Side-chain requirements of an antibody Fv against the LicT PRD domain

A surface that mixes exposed hydrophobic side chains with basic ones poses a chemical problem: a binder must cover the former without stranding charges away from water. The largely helical site considered here, on a PRD domain of the Bacillus subtilis transcription antiterminator LicT, was of this kind. All structures and binding effects described were computed, not measured.

Target sequence: NIINITKVMQEILSIVKYHFKIEFNEESLHYYRFVTHLKFFAQRLFNGTHMESQDDFLLDTVKEKYHRAYECTKKIQTYIEREYEHKLTSDELLYLTIHIERVVKQA

Starting Fv: VH: QVQLQQWGAGLLKPSETLSLTCAVYGGSFKGYAWSWIRQPPGKGLEWIGEIENSDDPNYNPSLKSRVTMSVDTSKNQFSLKVSSVTAADTAVYFCARLSIKGLYFDVWGKGTTVTVSS VL: QSVLTQPPSASGTPGQRVSISCSGSSSNVGIEIVWWYQQLPGTAPKLLIFENNNRPSGVPDRFSGSKSGTSASLAISGLRSEDEADYYCAADDHFSDVEVFGTGTKVTVL

This is the structural model for those sequences.
């Protein structure tokens, strides 16, 4: 289970790295926040625990403001749906987009 | 052992600028971010902001227009300024170290009581 | 803006179990990680629980944390007089990217 959690985290990080063609600043606060939240996301994925659906009003705003980060999030969505048959919720899409934007802006 | 020692003026009049400094003893700046948290009398904790370096602080949106934080790595100090104070800014102000790897406040200063009066 | 709601007080006698709830939202407790801090009278807070249910070194195992949905809970078993303190939950709010503290619970040992 730890191996599977690590695999999901590494693949998501690779998707981000490739999409933006960057190297992460692995000593930064934004990087550690992103990685820590990815760990708990992966844990939920393998435990089968669902996040509640939310009004996606804020997601529409974030799609416009952080369009490149949202495009990256859609690639992550495709990977997760394909490999783990989990459809990302609006809150997960929003959360990933915001954290990706912050971590790549610092890179 | 790492210690945070803080100081600054404790009695202010409305409209003045609050200025606090926190010095870091017995530890490295690397691997940490720095925060200010305040606690009004008889009330709970309110996060003011965090700073890793002076380039990109992150502030509580409710205070952002009045808050400035900075880091002086040559002195191992970080500081807080709150402009245009009112009675609502009366509180005990704590500096705190945020462990980047742990994402929690692992060391706190002892607090500085700030009173805003007429 | 967002706050985490805690009961203002809780009490018990020595040896009893006291539980403190922390109610948040889907943007913080529901997605995120919860921390707990203990604040003894006249002192700064100190970390009690991190990552929902982990204890740092030096925190006795009678302190435990749990999280379900948009709520978290701190339990103190074997209550002792030195546990009389204020307790705060905390979480990141990922919409506003701020740290949010709970309203605080004063634990009294009778």
């Amino acid at each position: 289970n730890i191996i599977n959690i690590t695999k999901v985290m590494q693949e998501i990080l690779s998707i981000v790295k490739y999409h933006f063609k960057i190297e992460f600043n692995e000593e930064s606060l934004h990087y550690y926040r992103f990685v820590t939240h990815l760990k708990f996301f992966a844990q939920r994925l393998f435990n089968g625990t669902h996040m509640e659906s939310q009004d996606d009003f804020l997601l529409d705003t974030v799609k416009e403001k952080y369009h490149r980060a949202y495009e990256c999030t859609k690639k992550i969505q495709t990977y997760i749906e394909r490999e783990y048959e989990h459809k990302l919720t609006s809150d997960e899409l929003l959360y990933l987009t915001i954290h990706i934007e912050r971590v790549v802006k610092q890179a | 052992q790492v210690q945070l020692q803080q100081w600054g003026a404790g009695l202010l009049k409305p409209s003045e600028t609050l200025s606090l400094t926190c010095a870091v003893y017995g530890g490295s700046f690397k691997g940490y971010a720095w925060s200010w948290i305040r606690q009004p009398p008889g009330k709970g904790l309110e996060w003011i902001g965090e700073i890793e370096n002076s380039d990109d602080p992150n502030y509580n949106p409710s205070l952002k227009s009045r808050v400035t934080m900075s880091v002086d790595t040559s002195k191992n100090q970080f500081s807080l300024k709150v402009s245009s104070v009112t009675a609502a800014d009366t509180a005990v102000y704590f500096c705190a170290r945020l462990s980047i790897k742990g994402l929690y406040f692992d060391v706190w200063g002892k607090g500085t009581t700030v009173t805003v009066s007429s | 803006q967002s706050v985490l709601t805690q009961p203002p007080s809780a009490s018990g006698t020595p040896g009893q179990r006291v539980s403190i709830s922390c109610s948040g939202s889907s943007s913080n407790v529901g997605i995120e990680i919860v921390w707990w801090y203990q604040q003894l009278p006249g002192t700064a807070p100190k970390l009690l629980i991190f990552e929902n249910n982990n204890r740092p070194s030096g925190v006795p195992d009678r302190f435990s944390g749990s999280k379900s949905g948009t709520s978290a809970s701190l339990a103190i078993s074997g209550l002792r007089s030195e546990d009389e303190a204020d307790y705060y939950c905390a979480a990141d709010d990922h919409f506003s990217d701020v740290e949010v503290f709970g309203t605080g619970t004063k634990v009294t040992v009778l």

Numbering is sequential along each chain; binder residues carry VH or VL, and unprefixed residues belong to the target. Initially, VH covered L29, Y32, R33 and T36, while VL spanned the surface from H37 and F40 to Y95 and R102. Each mutant was made from the running best and compared with it.

The mutant combining VH L103Q and VL F95M probably bound less strongly than the starting design, according to the prediction. In CDR-H3, glutamine kept leucine's contacts with Y32 and R33 and hydrogen-bonded to R33, but lost T36. In CDR-L3, methionine stayed against L58 while exchanging L94 for V62. Neither edit could be blamed individually, and neither was kept.

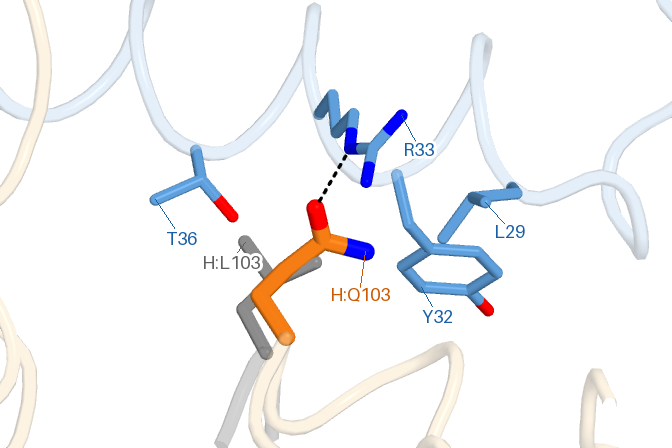
VH L103Q beside Y32, R33 and T36, with the old side chain gray, the new one orange and target residues blue. Throughout, dashed lines are the polar contacts of just the one model drawn; the discussion ignores those that don't recur across predictions.

The binder bearing VH K30R and VL N52Q was predicted to engage the target far less tightly than the running best. VH K30, in CDR-H1, had made no consistent contact, and VL N52, in CDR-L2, had only grazed F40. The mutant could not be placed reliably on the target, so contacts offered no explanation.

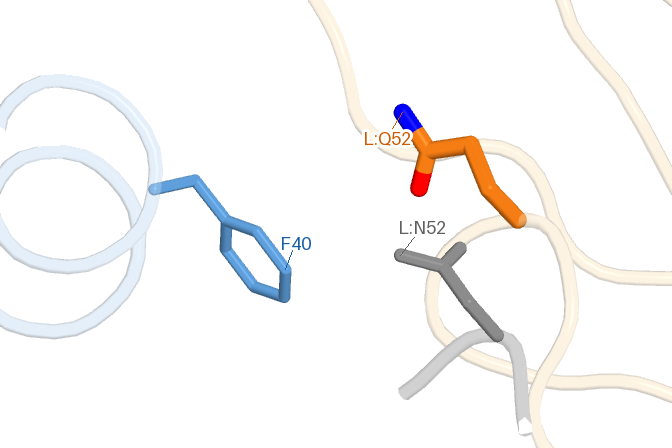
VL N52Q, shown with F40.

With VL D97Q, predicted binding improved slightly. The CDR-L3 aspartate had formed a salt bridge with R102; glutamine remained against that arginine, hydrogen-bonded to it and also reached I98. Its extra methylene plausibly supplied nonpolar contact while the amide preserved a polar partner for R102. This mutant became the running best.

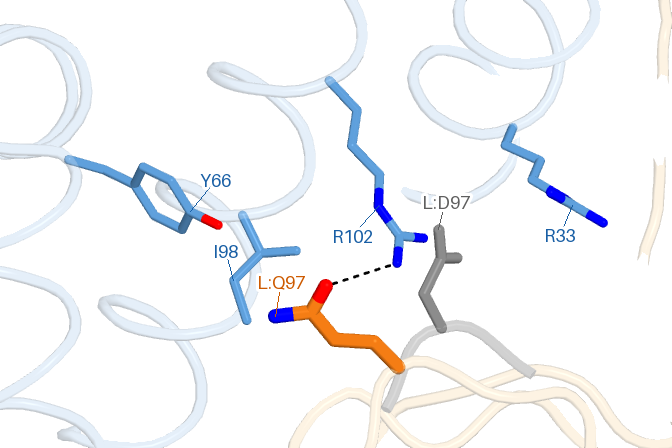
VL D97Q beside I98 and R102.

The VH L103Y mutant was computed to bind less strongly than the running best. Tyrosine retained leucine's contacts with Y32, R33 and T36, reached L29 and hydrogen-bonded to the backbone of Y32 and R33. Across the interface, however, VL I31 and VL E32 lost their hydrogen bonds to R44 and H37, respectively. Accommodating the ring may have disturbed the seating of VL.

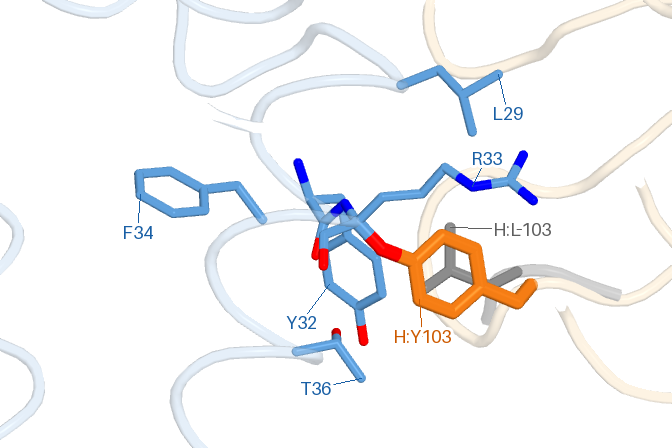
VH L103Y among L29, Y32, R33 and T36.

Bearing VL I31L and VL D92L, the binder was modelled as engaging the target more tightly. In CDR-L1, VL L31 kept Y95 and met D91, giving up M51 and the backbone hydrogen bond to R44. In CDR-L3, marginal contacts of VL D92 with R33 and H37 became equally marginal ones with H37 and H99. Removing a poorly paired carboxylate may have helped, although the edits were not separated. Both were carried forward.

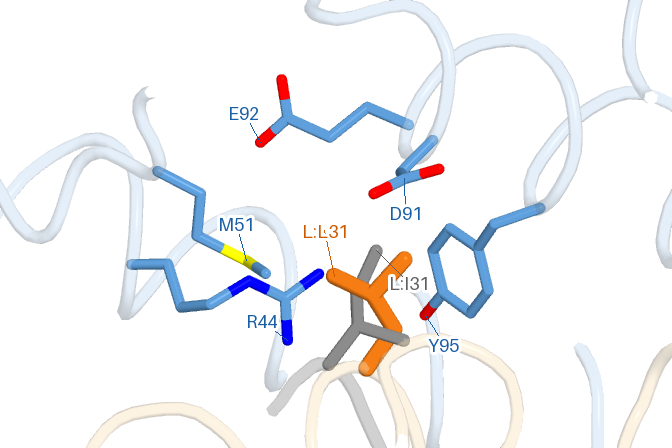
VL I31L with R44, M51, D91 and Y95.

For VH E52R, predicted binding became far worse. The CDR-H2 glutamate had rested against S28 and L29 and hydrogen-bonded to the L29 backbone. Arginine instead reached Y32 and the E27 backbone, the Fv shifted, and VH L98 and VH I100 both lost L29. Replacing a hydrogen-bond acceptor with a longer, cationic donor apparently dislodged this hydrophobic cluster.

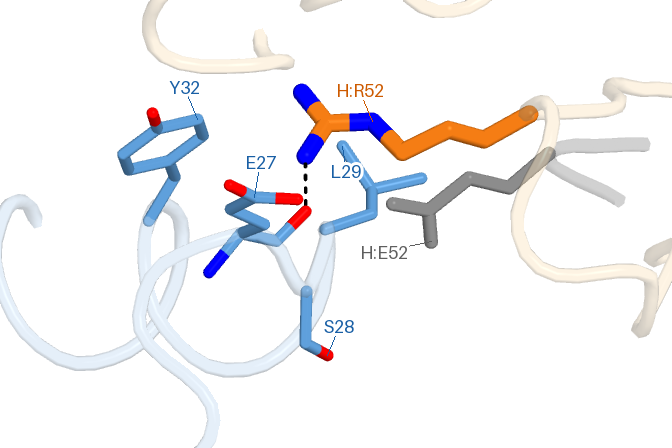
VH E52R near E27, S28, L29 and Y32.

The mutant with VH K30R and VL H94Y was expected to bind about as strongly as the running best. Arginine turned a glancing contact with E27 into a salt bridge, and the CDR-L3 tyrosine added L94 and H99 to histidine's contacts with Y95 and I98. The added contacts brought no evident net benefit, and the pair was not retained.

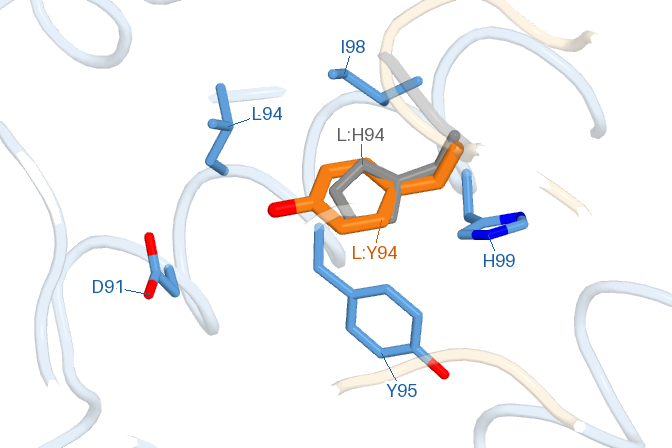
VL H94Y with L94, Y95, I98 and H99.

The binder carrying VL E51W was predicted to hold the target more tightly than the running best did. The CDR-L2 glutamate had touched F40 and formed a salt bridge with K39; tryptophan gave up that bridge and lay against both T36 and F40. Covering this helical patch with a broad indole was presumably worth more than the ion pair. The edit joined the running best.

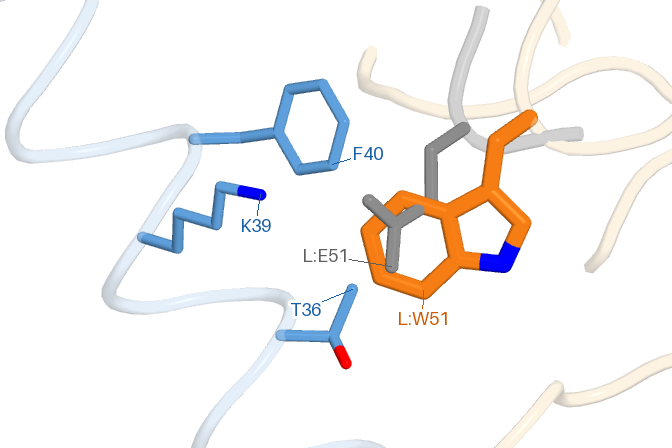
VL E51W beside T36, K39 and F40.

In the case of VH D56L, computed binding fell sharply. The CDR-H2 aspartate had hydrogen-bonded to Q106, whereas leucine could only rest against it. VH L103 also lost Y32, and VL L31 lost M51 and its backbone hydrogen bond to R44, both of which the running best had regained. The amide of Q106 seemed to favor a polar partner.

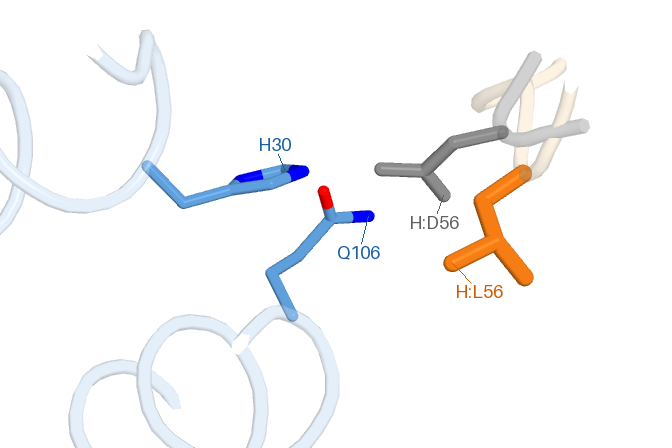
VH D56L with H30 and Q106.

The VL L31F mutant was predicted to bind far less strongly than the running best. Phenylalanine touched H37, M51 and Y95, as leucine had, but the backbone hydrogen bond to R44 disappeared, along with VH contacts at S28, L29 and Y32. The rigid ring may have been too large to fit without displacing the rest of the Fv.

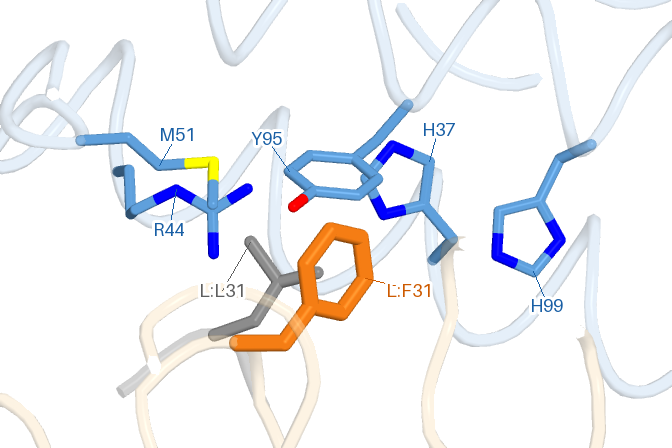
VL L31F among H37, R44, M51 and Y95.

With VL E32Y, the binder engaged the target less tightly in the prediction. The CDR-L1 glutamate had hydrogen-bonded to H37 and lain against both H37 and F40. Tyrosine made none of these contacts and touched T36 instead, suggesting that its ring could not take over glutamate's place beside the histidine.

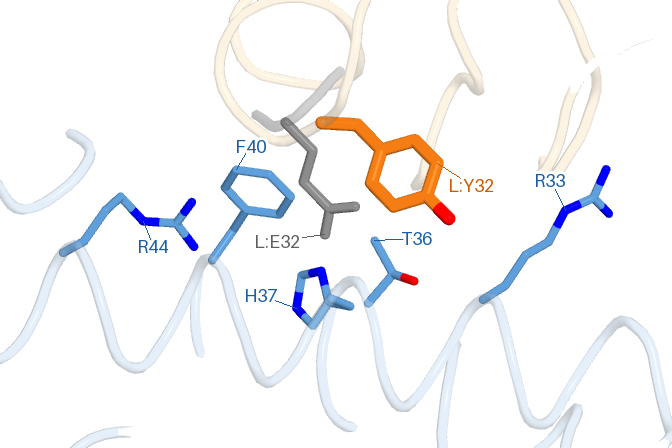
VL E32Y near T36, H37 and F40.

On the reversion VL Q97D, predicted binding grew far worse. Aspartate formed salt bridges with R33 and R102 but lost glutamine's contact with I98, while VL S27 lost Y95 and VL L31 lost H37. Charge pairing apparently could not replace that packing. The penalty exceeded the slight gain from the forward edit, suggesting that this position mattered more after the intervening edits.

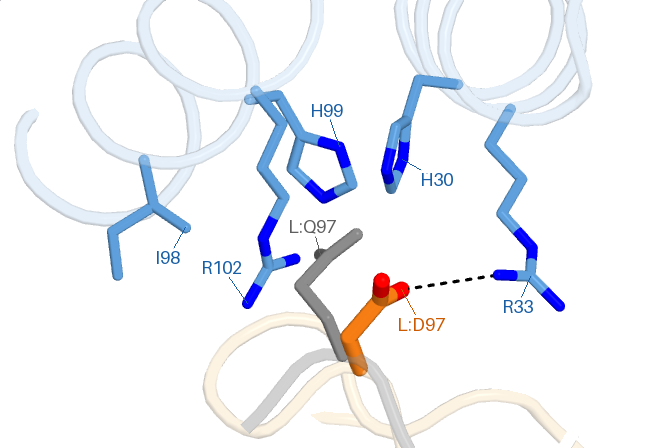
VL Q97D with R33, I98 and R102.

The VL W51Y mutant was computed to bind more weakly than the running best. Tyrosine met the same residues as tryptophan, T36 and F40, so the local partners did not explain the difference. The smaller ring may have covered them less fully, and CDR-L1 also lost its hydrogen bonds to H37 and R44.

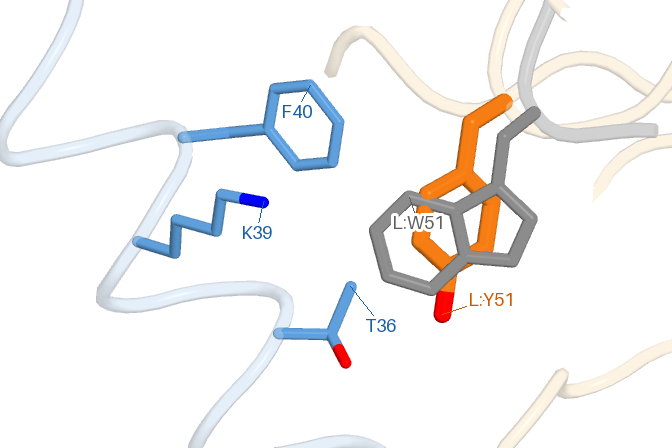
VL W51Y beside T36, K39 and F40.

The binder bearing VL L92V was expected to engage the target far less tightly. Leucine had by now settled against R33, which the shorter valine scarcely reached; VH E52 also lost its packing against L29, and VL L31 lost H37. Hydrophobicity alone therefore seemed insufficient here, with leucine's length or shape also required.

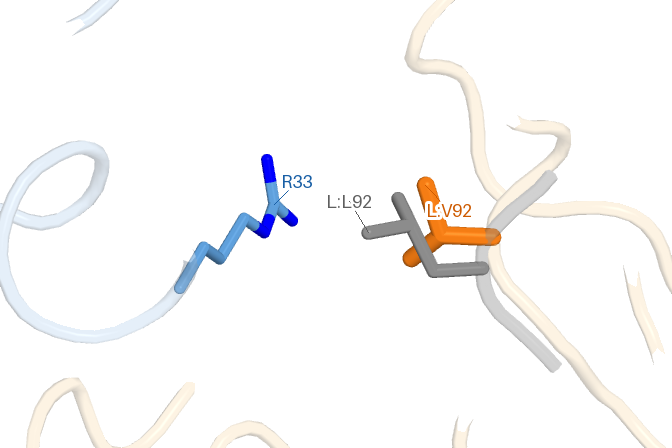
VL L92V next to R33.

When VH L103Q was made alone, predicted binding stayed about where it was. Leucine's packing against Y32 and T36 gave way to hydrogen bonds with the Y32 backbone and with T36, while contact with R33 persisted. Polar contacts apparently compensated for nonpolar ones. This cast some suspicion on VL F95M in the earlier pair, although the background differed. Leucine was retained.

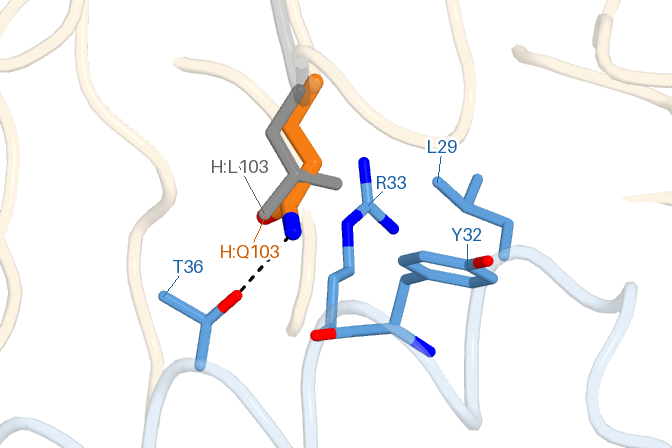
VH L103Q with L29, Y32, R33 and T36.

The VL Q97S mutant was modelled as binding far less strongly than the running best. Serine touched R102 and hydrogen-bonded to it but, like aspartate, fell short of I98. Because serine is neutral, the result pointed to glutamine's reach, more than its lack of charge, as the useful property.

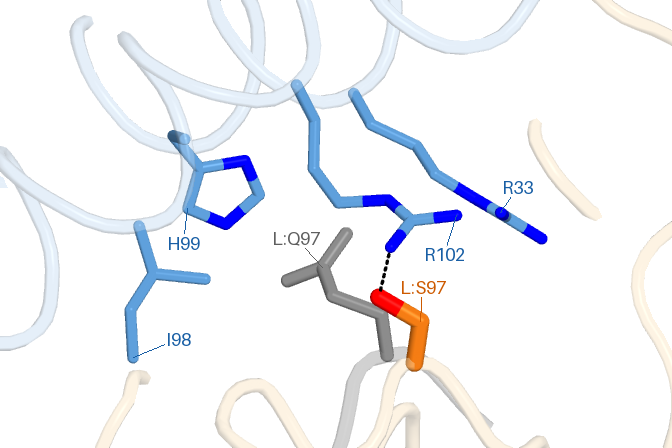
VL Q97S beside I98 and R102.

Carrying VL E32S, the binder was predicted to grip the target less tightly. Serine only brushed H37, forfeiting glutamate's hydrogen bond to it and the contact with F40, and the neighboring VL L31 lost H37 and M51. The small hydroxyl side chain was probably too short to span the gap.

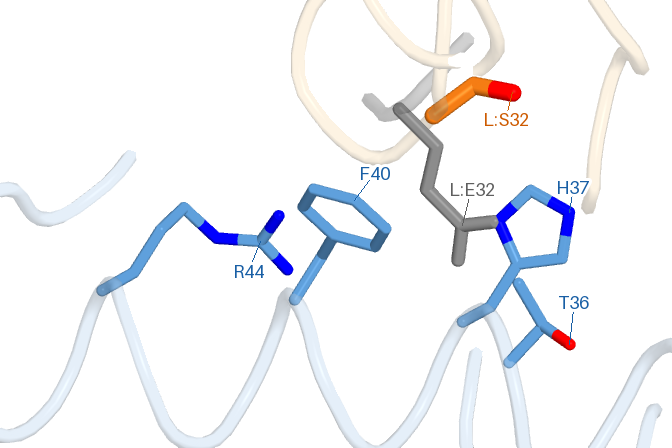
VL E32S near H37 and F40.

As for VL E32L combined with VL Q97D, computed binding worsened. Leucine lay against T36, H37 and F40 but could not reproduce the hydrogen bond to H37, and aspartate again traded I98 for salt bridges with R33 and R102. The decline was milder than with VL Q97D alone, so leucine may have offset some of it, but VL E32L was never assessed by itself. Neither edit was kept.

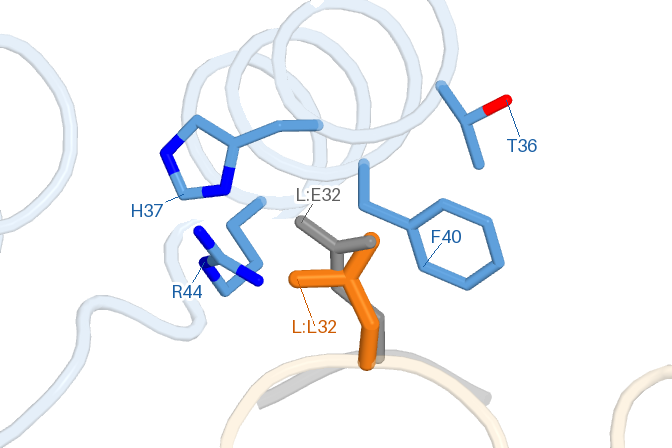
VL E32L with T36, H37 and F40.

The best design overall carried VL I31L, VL E51W, VL D92L and VL D97Q, with VH unchanged, and was predicted to bind far more strongly than the starting Fv.

Final Fv: VH: QVQLQQWGAGLLKPSETLSLTCAVYGGSFKGYAWSWIRQPPGKGLEWIGEIENSDDPNYNPSLKSRVTMSVDTSKNQFSLKVSSVTAADTAVYFCARLSIKGLYFDVWGKGTTVTVSS VL: QSVLTQPPSASGTPGQRVSISCSGSSSNVGLEIVWWYQQLPGTAPKLLIFWNNNRPSGVPDRFSGSKSGTSASLAISGLRSEDEADYYCAALDHFSQVEVFGTGTKVTVL

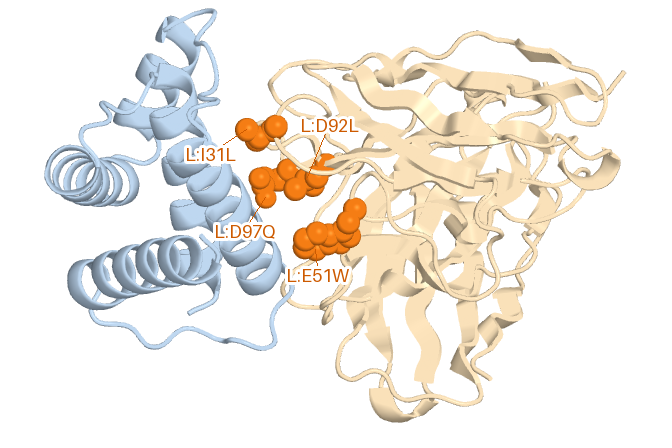
The whole final complex, with the target pale blue, the binder pale orange and side chains that differ from the start as orange spheres.

Taken together, the predictions favored uncharged VL side chains sized to reach the target's helices: tryptophan at VL 51 over T36 and F40, glutamine at VL 97 across I98 and R102, leucine at VL 92 against R33, and leucine at VL 31 among H37, M51 and Y95. They also favored keeping the hydrogen-bond acceptors VH E52, VH D56 and VL E32, which faced the L29 backbone, Q106 and H37, respectively. VH 103 accepted leucine or glutamine. The modelled interface further rested on the salt bridge from VH E50 to R33, on VH L98 and VH I100 around L29, and on VL F95 against L58, L94 and I98, although none of these was varied alone.

The predictions disfavored aromatic rings at VH 103, VL 31 and VL 32, smaller side chains at VL 51, VL 92 and VL 97, serine at VL 32, arginine at VH 52 and leucine at VH 56. Despite the site's basic residues, they gave no reason to pursue salt bridges at the expense of well-fitted packing.